Biochemist: The target is a bacterial four-helix bundle protein: MFGVKSERELARFMGIAGGSATEVEYQLLLACDLNYIQDETYRELNQQVNEVKRMLNSFIQKLTANG

The starting design is a 79-residue minibinder: DIEEEFKEAAETIIKKVREAQKNGGSLAEVIREALKALVKILKKSGDDSTLHAAYIATQFVSLLAELIKEELEKKKKKK

Backbone model:
């Protein structure tokens, strides 16, 4: 009971984090499009954002797989 | 222990991002420092403590998104 409610709540928060990371990814693209960030810098930062997204997704899968 | 350590790390990183923002740091450097911190926190997460580290990372990612949005709006106004 404790684990089910806690894991569900954490999975929901991790979903919110995934959405926020996607928002950051979009904001980086927008900043690049507006010439606030150079293409090379955008590619570097976008790679790091995607690494964060992969790690968050891995945590979400662990929360949902283990119940 | 691990939870508290991650919370303190997140707060320190958020503080550093805001200081870089105030000191005229570039938007790219602010984002780079924040992303490096997120990766470090998530990598330091152990098996059982990953849940709390992920929760703290959630708060940090959301704050980062707000900071970037604020910076983009500031640059639009100053143009």
């Amino acid at each position: 009971m404790f684990g089910v409610k806690s894991e569900r709540e954490l999975a929901r928060f991790m979903g919110i984090a995934g959405g926020s990371a996607t928002e950051v990814e979009y904001q980086l693209l927008l900043a690049c499009d507006l010439n606030y960030i150079q293409d090379e810098t955008y590619r570097e930062l976008n790679q790091q954002v995607n690494e964060v997204k992969r790690m968050l997704n891995s945590f979400i899968q662990k929360l949902t797989a283990n119940g | 222990d691990i939870e508290e350590e991650f919370k303190e790390a997140a707060e320190t990183i958020i503080k550093k991002v805001r200081e870089a923002q105030k000191n005229g740091g570039s938007l790219a450097e602010v984002i780079r420092e924040a992303l490096k911190a997120l990766v470090k926190i998530l990598k330091k997460s152990g098996d059982d403590s990953t849940l709390h580290a992920a929760y703290i990372a959630t708060q940090f990612v959301s704050l980062l998104a707000e900071l970037i949005k604020e910076e983009l709006e500031k640059k639009k106004k100053k143009k």

How does it sit?

Structural biologist: Its second and third helices lie against the bundle. Helix 2 covers target Leu45, Val52 and Met55, with salt bridges to Glu44 and Glu51. Helix 3 runs from target Leu10 past Ser20 and Gln27 to Tyr36. All structures and binding effects here are computed, not measured.

Biochemist: Can I order A57I/K76M without losing binding?

Structural biologist: Yes, predicted binding improves, making this the reference. Binder Ile57 reaches target Phe59, which alanine did not, and Met76 rests on target Leu34, which lysine only grazed. The added nonpolar contact plausibly outweighs a lost salt bridge between binder Lys43 and target Glu51.

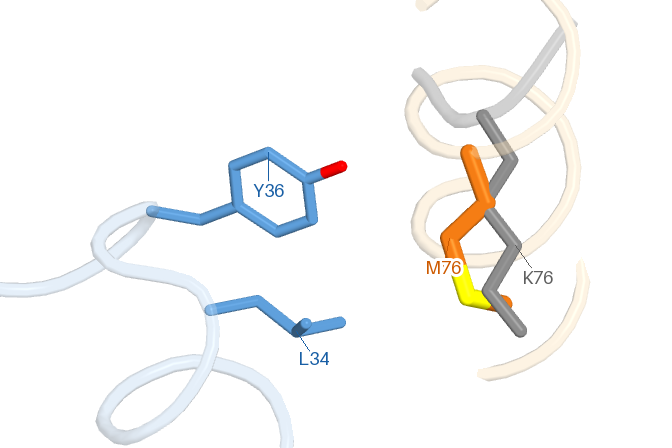
K76M beside target Leu34 and Tyr36, with the old side chain gray, the new one orange and target residues blue. Dashes in these pictures mark polar contacts in a single prediction; the discussion ignores those that don't recur across predictions.

Biochemist: How would binding shift with L38R/L51R?

Structural biologist: It is predicted to weaken sharply, with no reliable placement of the binder. Binder Leu38 covered target Val52, and Leu51 lay against target Leu10 and Phe13. Either arginine could be burying a charge in a greasy patch.

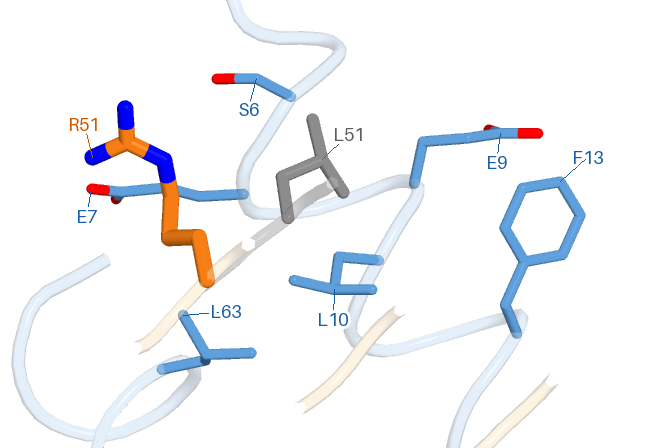
L51R near target Glu9, Leu10 and Phe13.

Biochemist: Might L42Y/A65N bind more poorly?

Structural biologist: Yes, much poorer binding is expected, and the docking becomes uncertain. Binder Leu42 fitted among target Val52, Met55 and Leu56, while the backbone hydrogen bond between binder Ala65 and target Gln27 suggests a close approach. Larger, more polar side chains may not fit.

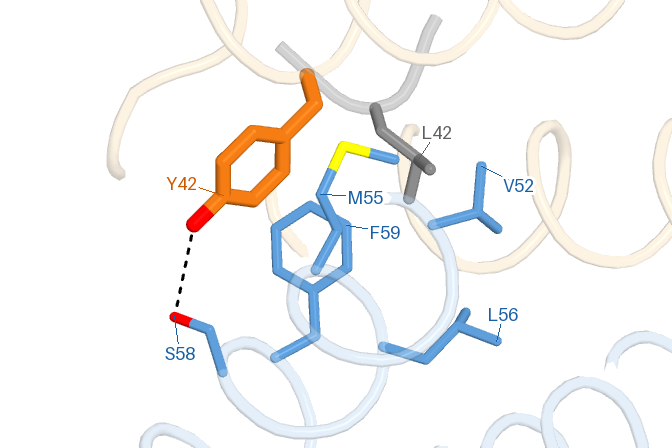
L42Y near target Val52, Met55 and Leu56.

Biochemist: What would you expect from V17I/T50P/K79Q?

Structural biologist: Stronger predicted binding, so this becomes the reference. Binder Pro50 sits on target Leu63, which threonine hardly reached, and its ring suits the start of a helix. Gln79 picks up target Tyr36, while Ile17 has no lasting target contact. Elsewhere, binder Ala28 and Ala53 gain target Ile37 and Phe59, so the credit cannot be assigned.

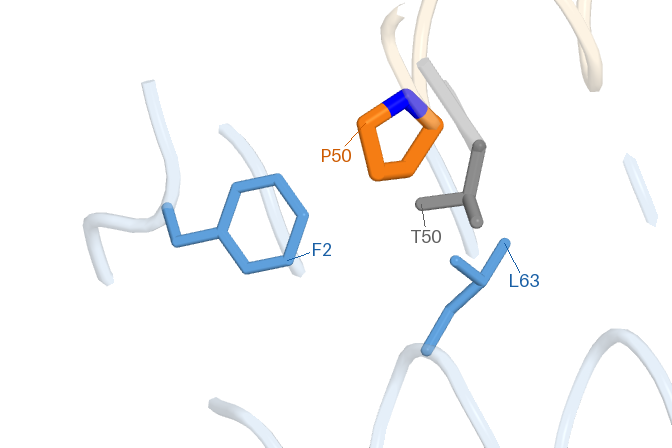
T50P near target Phe2 and Leu63.

Biochemist: Is L35W/S45G/L72K safe to order?

Structural biologist: No, modelled binding drops steeply and no dependable complex emerges. Binder Leu35 touched target Val49, Ser45 touched target Phe59, and Leu72 nestled among target Gln27, Ala31 and Tyr36. Tryptophan may crowd its site, glycine may loosen the helix, and lysine brings charge to a largely nonpolar pocket.

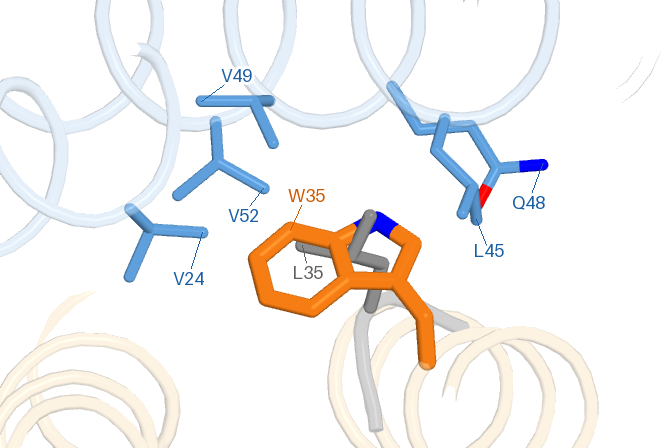
L35W near target Leu45, Gln48 and Val49.

Biochemist: Which way does binding move with L38I/Y55E/K75L/M76K?

Structural biologist: It is expected to weaken, so the reference stays. Binder positions 38, 55 and 75 keep target Val52, Phe13 and Tyr36, respectively. However, Lys76 gives up methionine's hold on target Leu34, and the recent Ile37 and Phe59 contacts vanish. Glutamate is probably also a poorer partner than tyrosine for an aromatic ring.

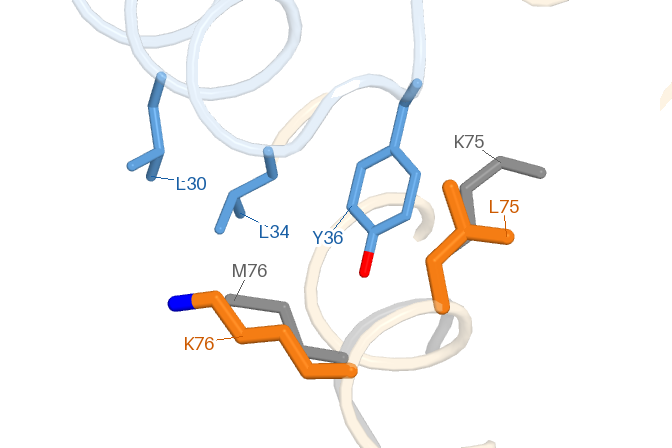
M76K and K75L near target Leu30, Leu34 and Tyr36.

Biochemist: Could I31V/L35K/L38F/A53Q bind less well?

Structural biologist: Yes, far less well by prediction, with no trustworthy pose. These binder positions made nonpolar contacts: 31 with target Leu28 and Leu45, 35 with Val49, 38 with Val52, and 53 with Phe59. Changing size or polarity at all four probably spoils the fit.

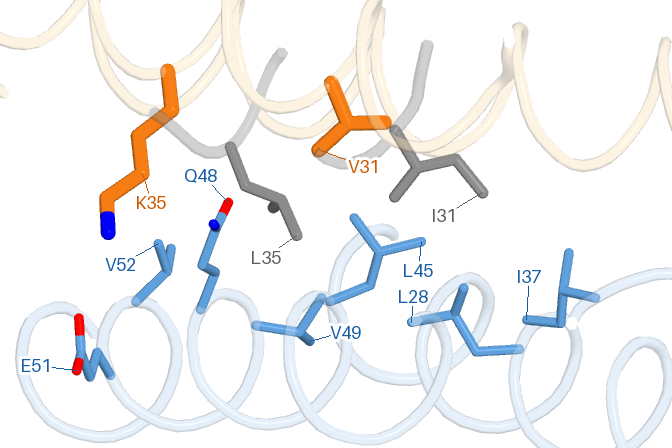
L35K and I31V near target Leu28, Leu45 and Val49.

Biochemist: What should S45E/L72F do to binding?

Structural biologist: Weaken it greatly, according to the prediction, which cannot place the binder reliably. Glutamate puts a charge where binder Ser45 met target Phe59. Phenylalanine keeps position 72 nonpolar but may be too broad for the space between target Ala31 and Tyr36.

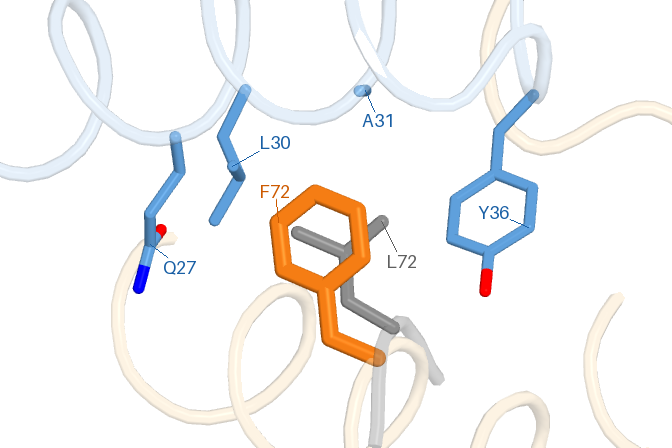
L72F near target Gln27, Ala31 and Tyr36.

Biochemist: Can I order L35I/L42V/K43Q and keep binding?

Structural biologist: No, a drop is expected. Binder Ile35 contacts target Gln48 instead of Val49, and the shorter Val42 keeps target Met55 but loses Leu56. Gln43 loses only a glancing touch on Met55, so thinner hydrophobic packing is the likelier cause.

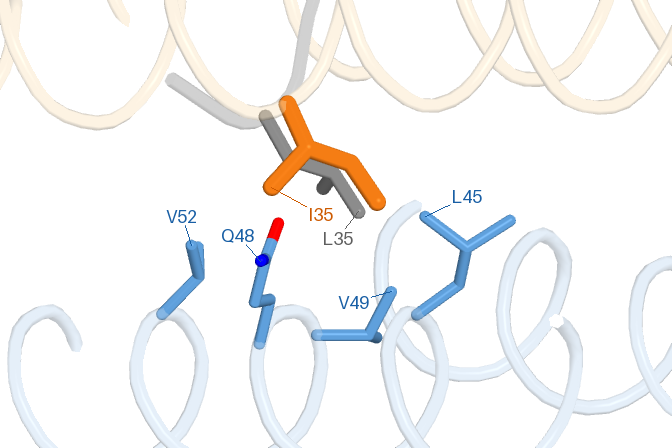
L35I near target Gln48 and Val49.

Biochemist: How would binding respond to L51V/I57F/L64V/L72F?

Structural biologist: It is predicted to fall sharply, leaving the pose unresolved. The valines shorten binder side chains that reached target Phe13 and Val24, while the phenylalanines add bulk by target Phe59 and Tyr36. This second setback involving L72F suggests shape matters, though neither design isolates it.

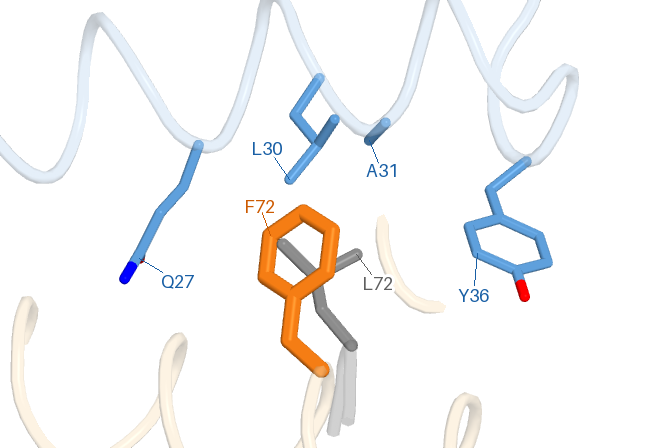
L72F beside target Gln27, Leu30, Ala31 and Tyr36.

Biochemist: Might R32Y/L35E/L51F be a weaker binder?

Structural biologist: Yes, it should be far weaker, and the model finds no convincing arrangement. Tyrosine cannot reproduce binder Arg32's salt bridge to target Glu44. Glu35 puts a charge by target Val49, and Phe51 may crowd target Leu10 and Phe13.

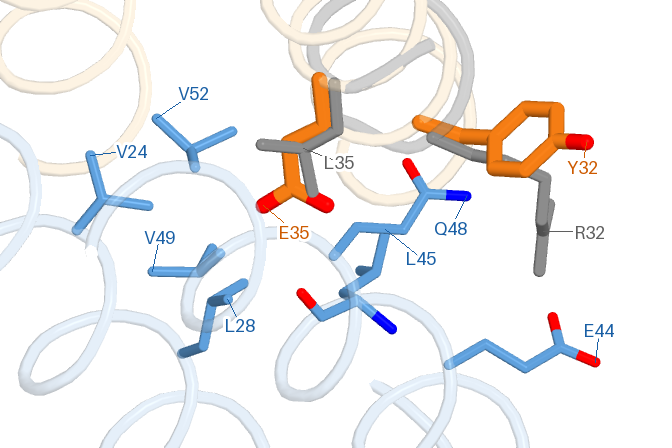
L35E and R32Y near target Glu44, Leu45 and Val49.

Biochemist: What effect do you expect from L64D/K75N?

Structural biologist: A large predicted loss, with the binder's position in doubt. Binder Leu64 covered target Val24, where aspartate would be costly to bury and less favorable to the helix. Asparagine may also be too short to lie along target Tyr36 as Lys75 did.

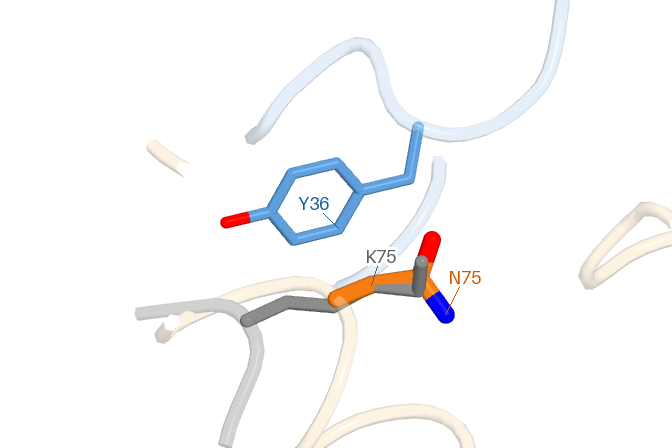
K75N near target Tyr36.

Biochemist: Could I order R32W/L42V without sacrificing binding?

Structural biologist: No, computed binding drops heavily. Binder Trp32 lies against target Leu45 and Gln48 but forfeits the Glu44 salt bridge, and Val42 again falls short of target Leu56. The larger ring apparently cannot compensate for those losses.

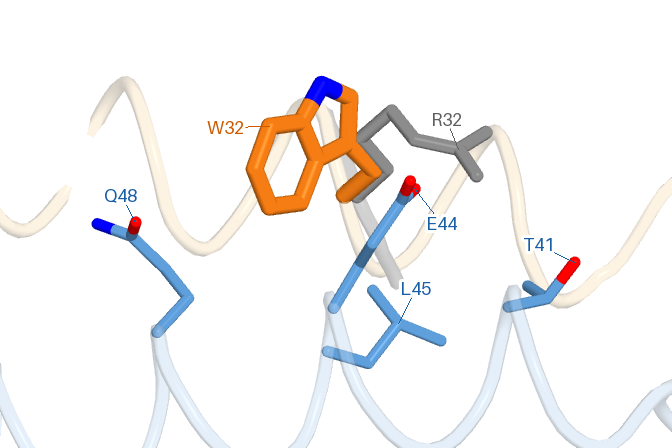
R32W near target Glu44, Leu45 and Gln48.

Biochemist: How would binding shift with V39K/V61I?

Structural biologist: It is predicted to strengthen, giving a new reference. Binder Val39 touched only target Met55. Lysine keeps that contact and adds Val52, a hydrogen bond to Gln48 and a salt bridge with Glu51, so both its hydrocarbon stem and charged tip find partners. Binder Ile61 adds target Ala17 to the Ser20 and Ala21 that valine covered. Either replacement could contribute.

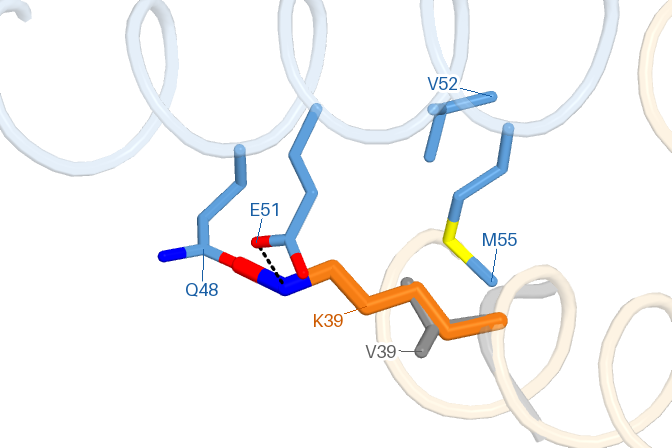
V39K near target Gln48, Glu51, Val52 and Met55.

Biochemist: Might L42I/G46E/T58A/K69R bind more poorly?

Structural biologist: No, better binding is expected, and it becomes the reference. Binder Glu46 forms a salt bridge with target Lys62, and Arg69 forms one with target Glu23, which lysine scarcely reached. Ile42 retains target Met55 and Leu56. Ala58 loses threonine's hydrogen bond to the target Phe13 backbone but still touches Phe13 and Ile16. The new charge pairs plausibly explain the gain.

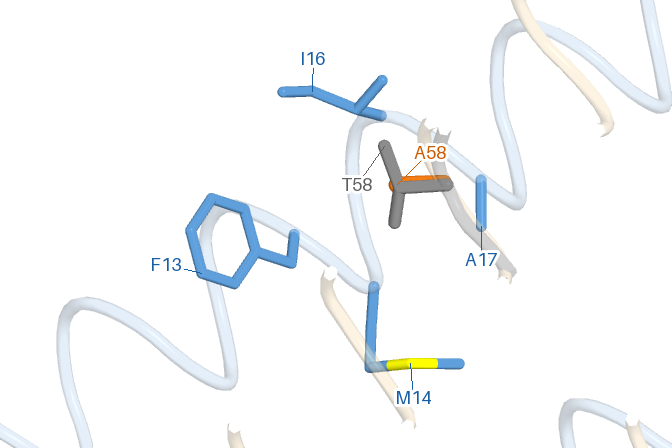
T58A near target Phe13, Met14, Ile16 and Ala17.

Biochemist: What, if anything, would K16R/K75L do?

Structural biologist: Probably nothing: predicted binding is similar, so the reference stands. Binder position 16 makes no stable target contact either way. Leu75 leans on target Tyr36 as lysine did and adds a backbone hydrogen bond. That suggests K75L was not the main problem in the earlier design containing it.

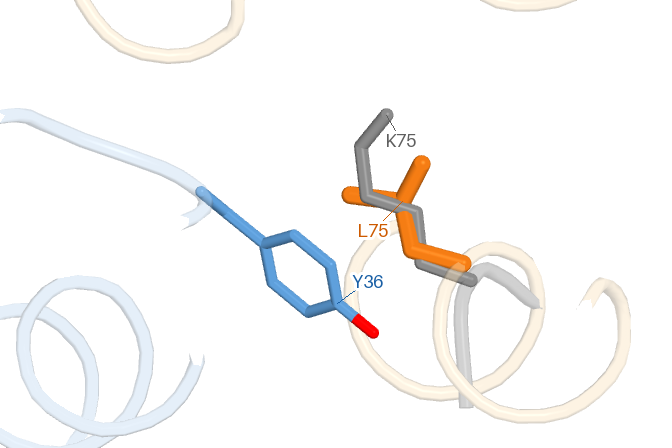
K75L near target Tyr36.

Biochemist: Which design is best overall?

Structural biologist: The one carrying A57I/K76M, V17I/T50P/K79Q, V39K/V61I and L42I/G46E/T58A/K69R. Its interface is confidently modelled, and its predicted binding is far better than the starting design's: DIEEEFKEAAETIIKKIREAQKNGGSLAEVIREALKALKKIIKKSEDDSPLHAAYIIAQFISLLAELIREELEKKMKKQ

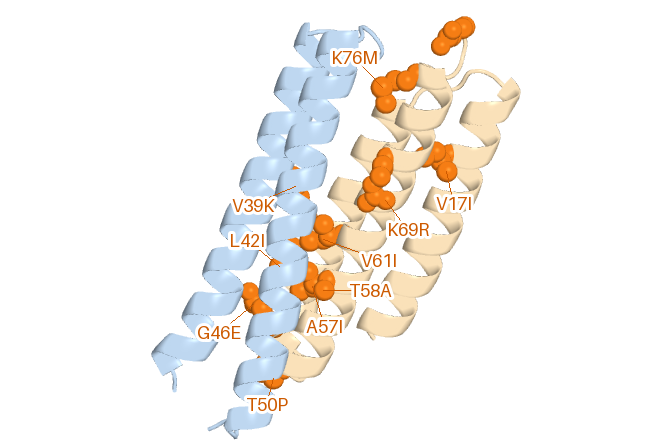
The final complex, with the target pale blue, the binder pale orange and side chains that differ from the start as orange spheres.

Biochemist: What does this target want from a binder?

Structural biologist: The predictions favor a closely fitted aliphatic core. On binder helix 2, that means Ile31, Leu35, Leu38 and leucine or isoleucine at 42, covering target Leu45, Val49, Val52 and Leu56. On helix 3, it means Leu51, Ile61, Leu64 and Leu72, covering target Phe13, Ala21, Val24 and Tyr36, with Pro50 and Met76 extending the patch to target Leu63 and Leu34.

Around that core, they favor complementary charges: binder Arg32, Lys39, Glu46 and Arg69 opposite target Glu44, Glu51, Lys62 and Glu23. Binder position 75 accepts lysine or leucine.

They disfavor designs that put charges or bulky rings in the core, shorten its leucines to valine, or give up the Glu44 salt bridge. Because the replacements came in groups, these preferences are inferred from patterns across designs.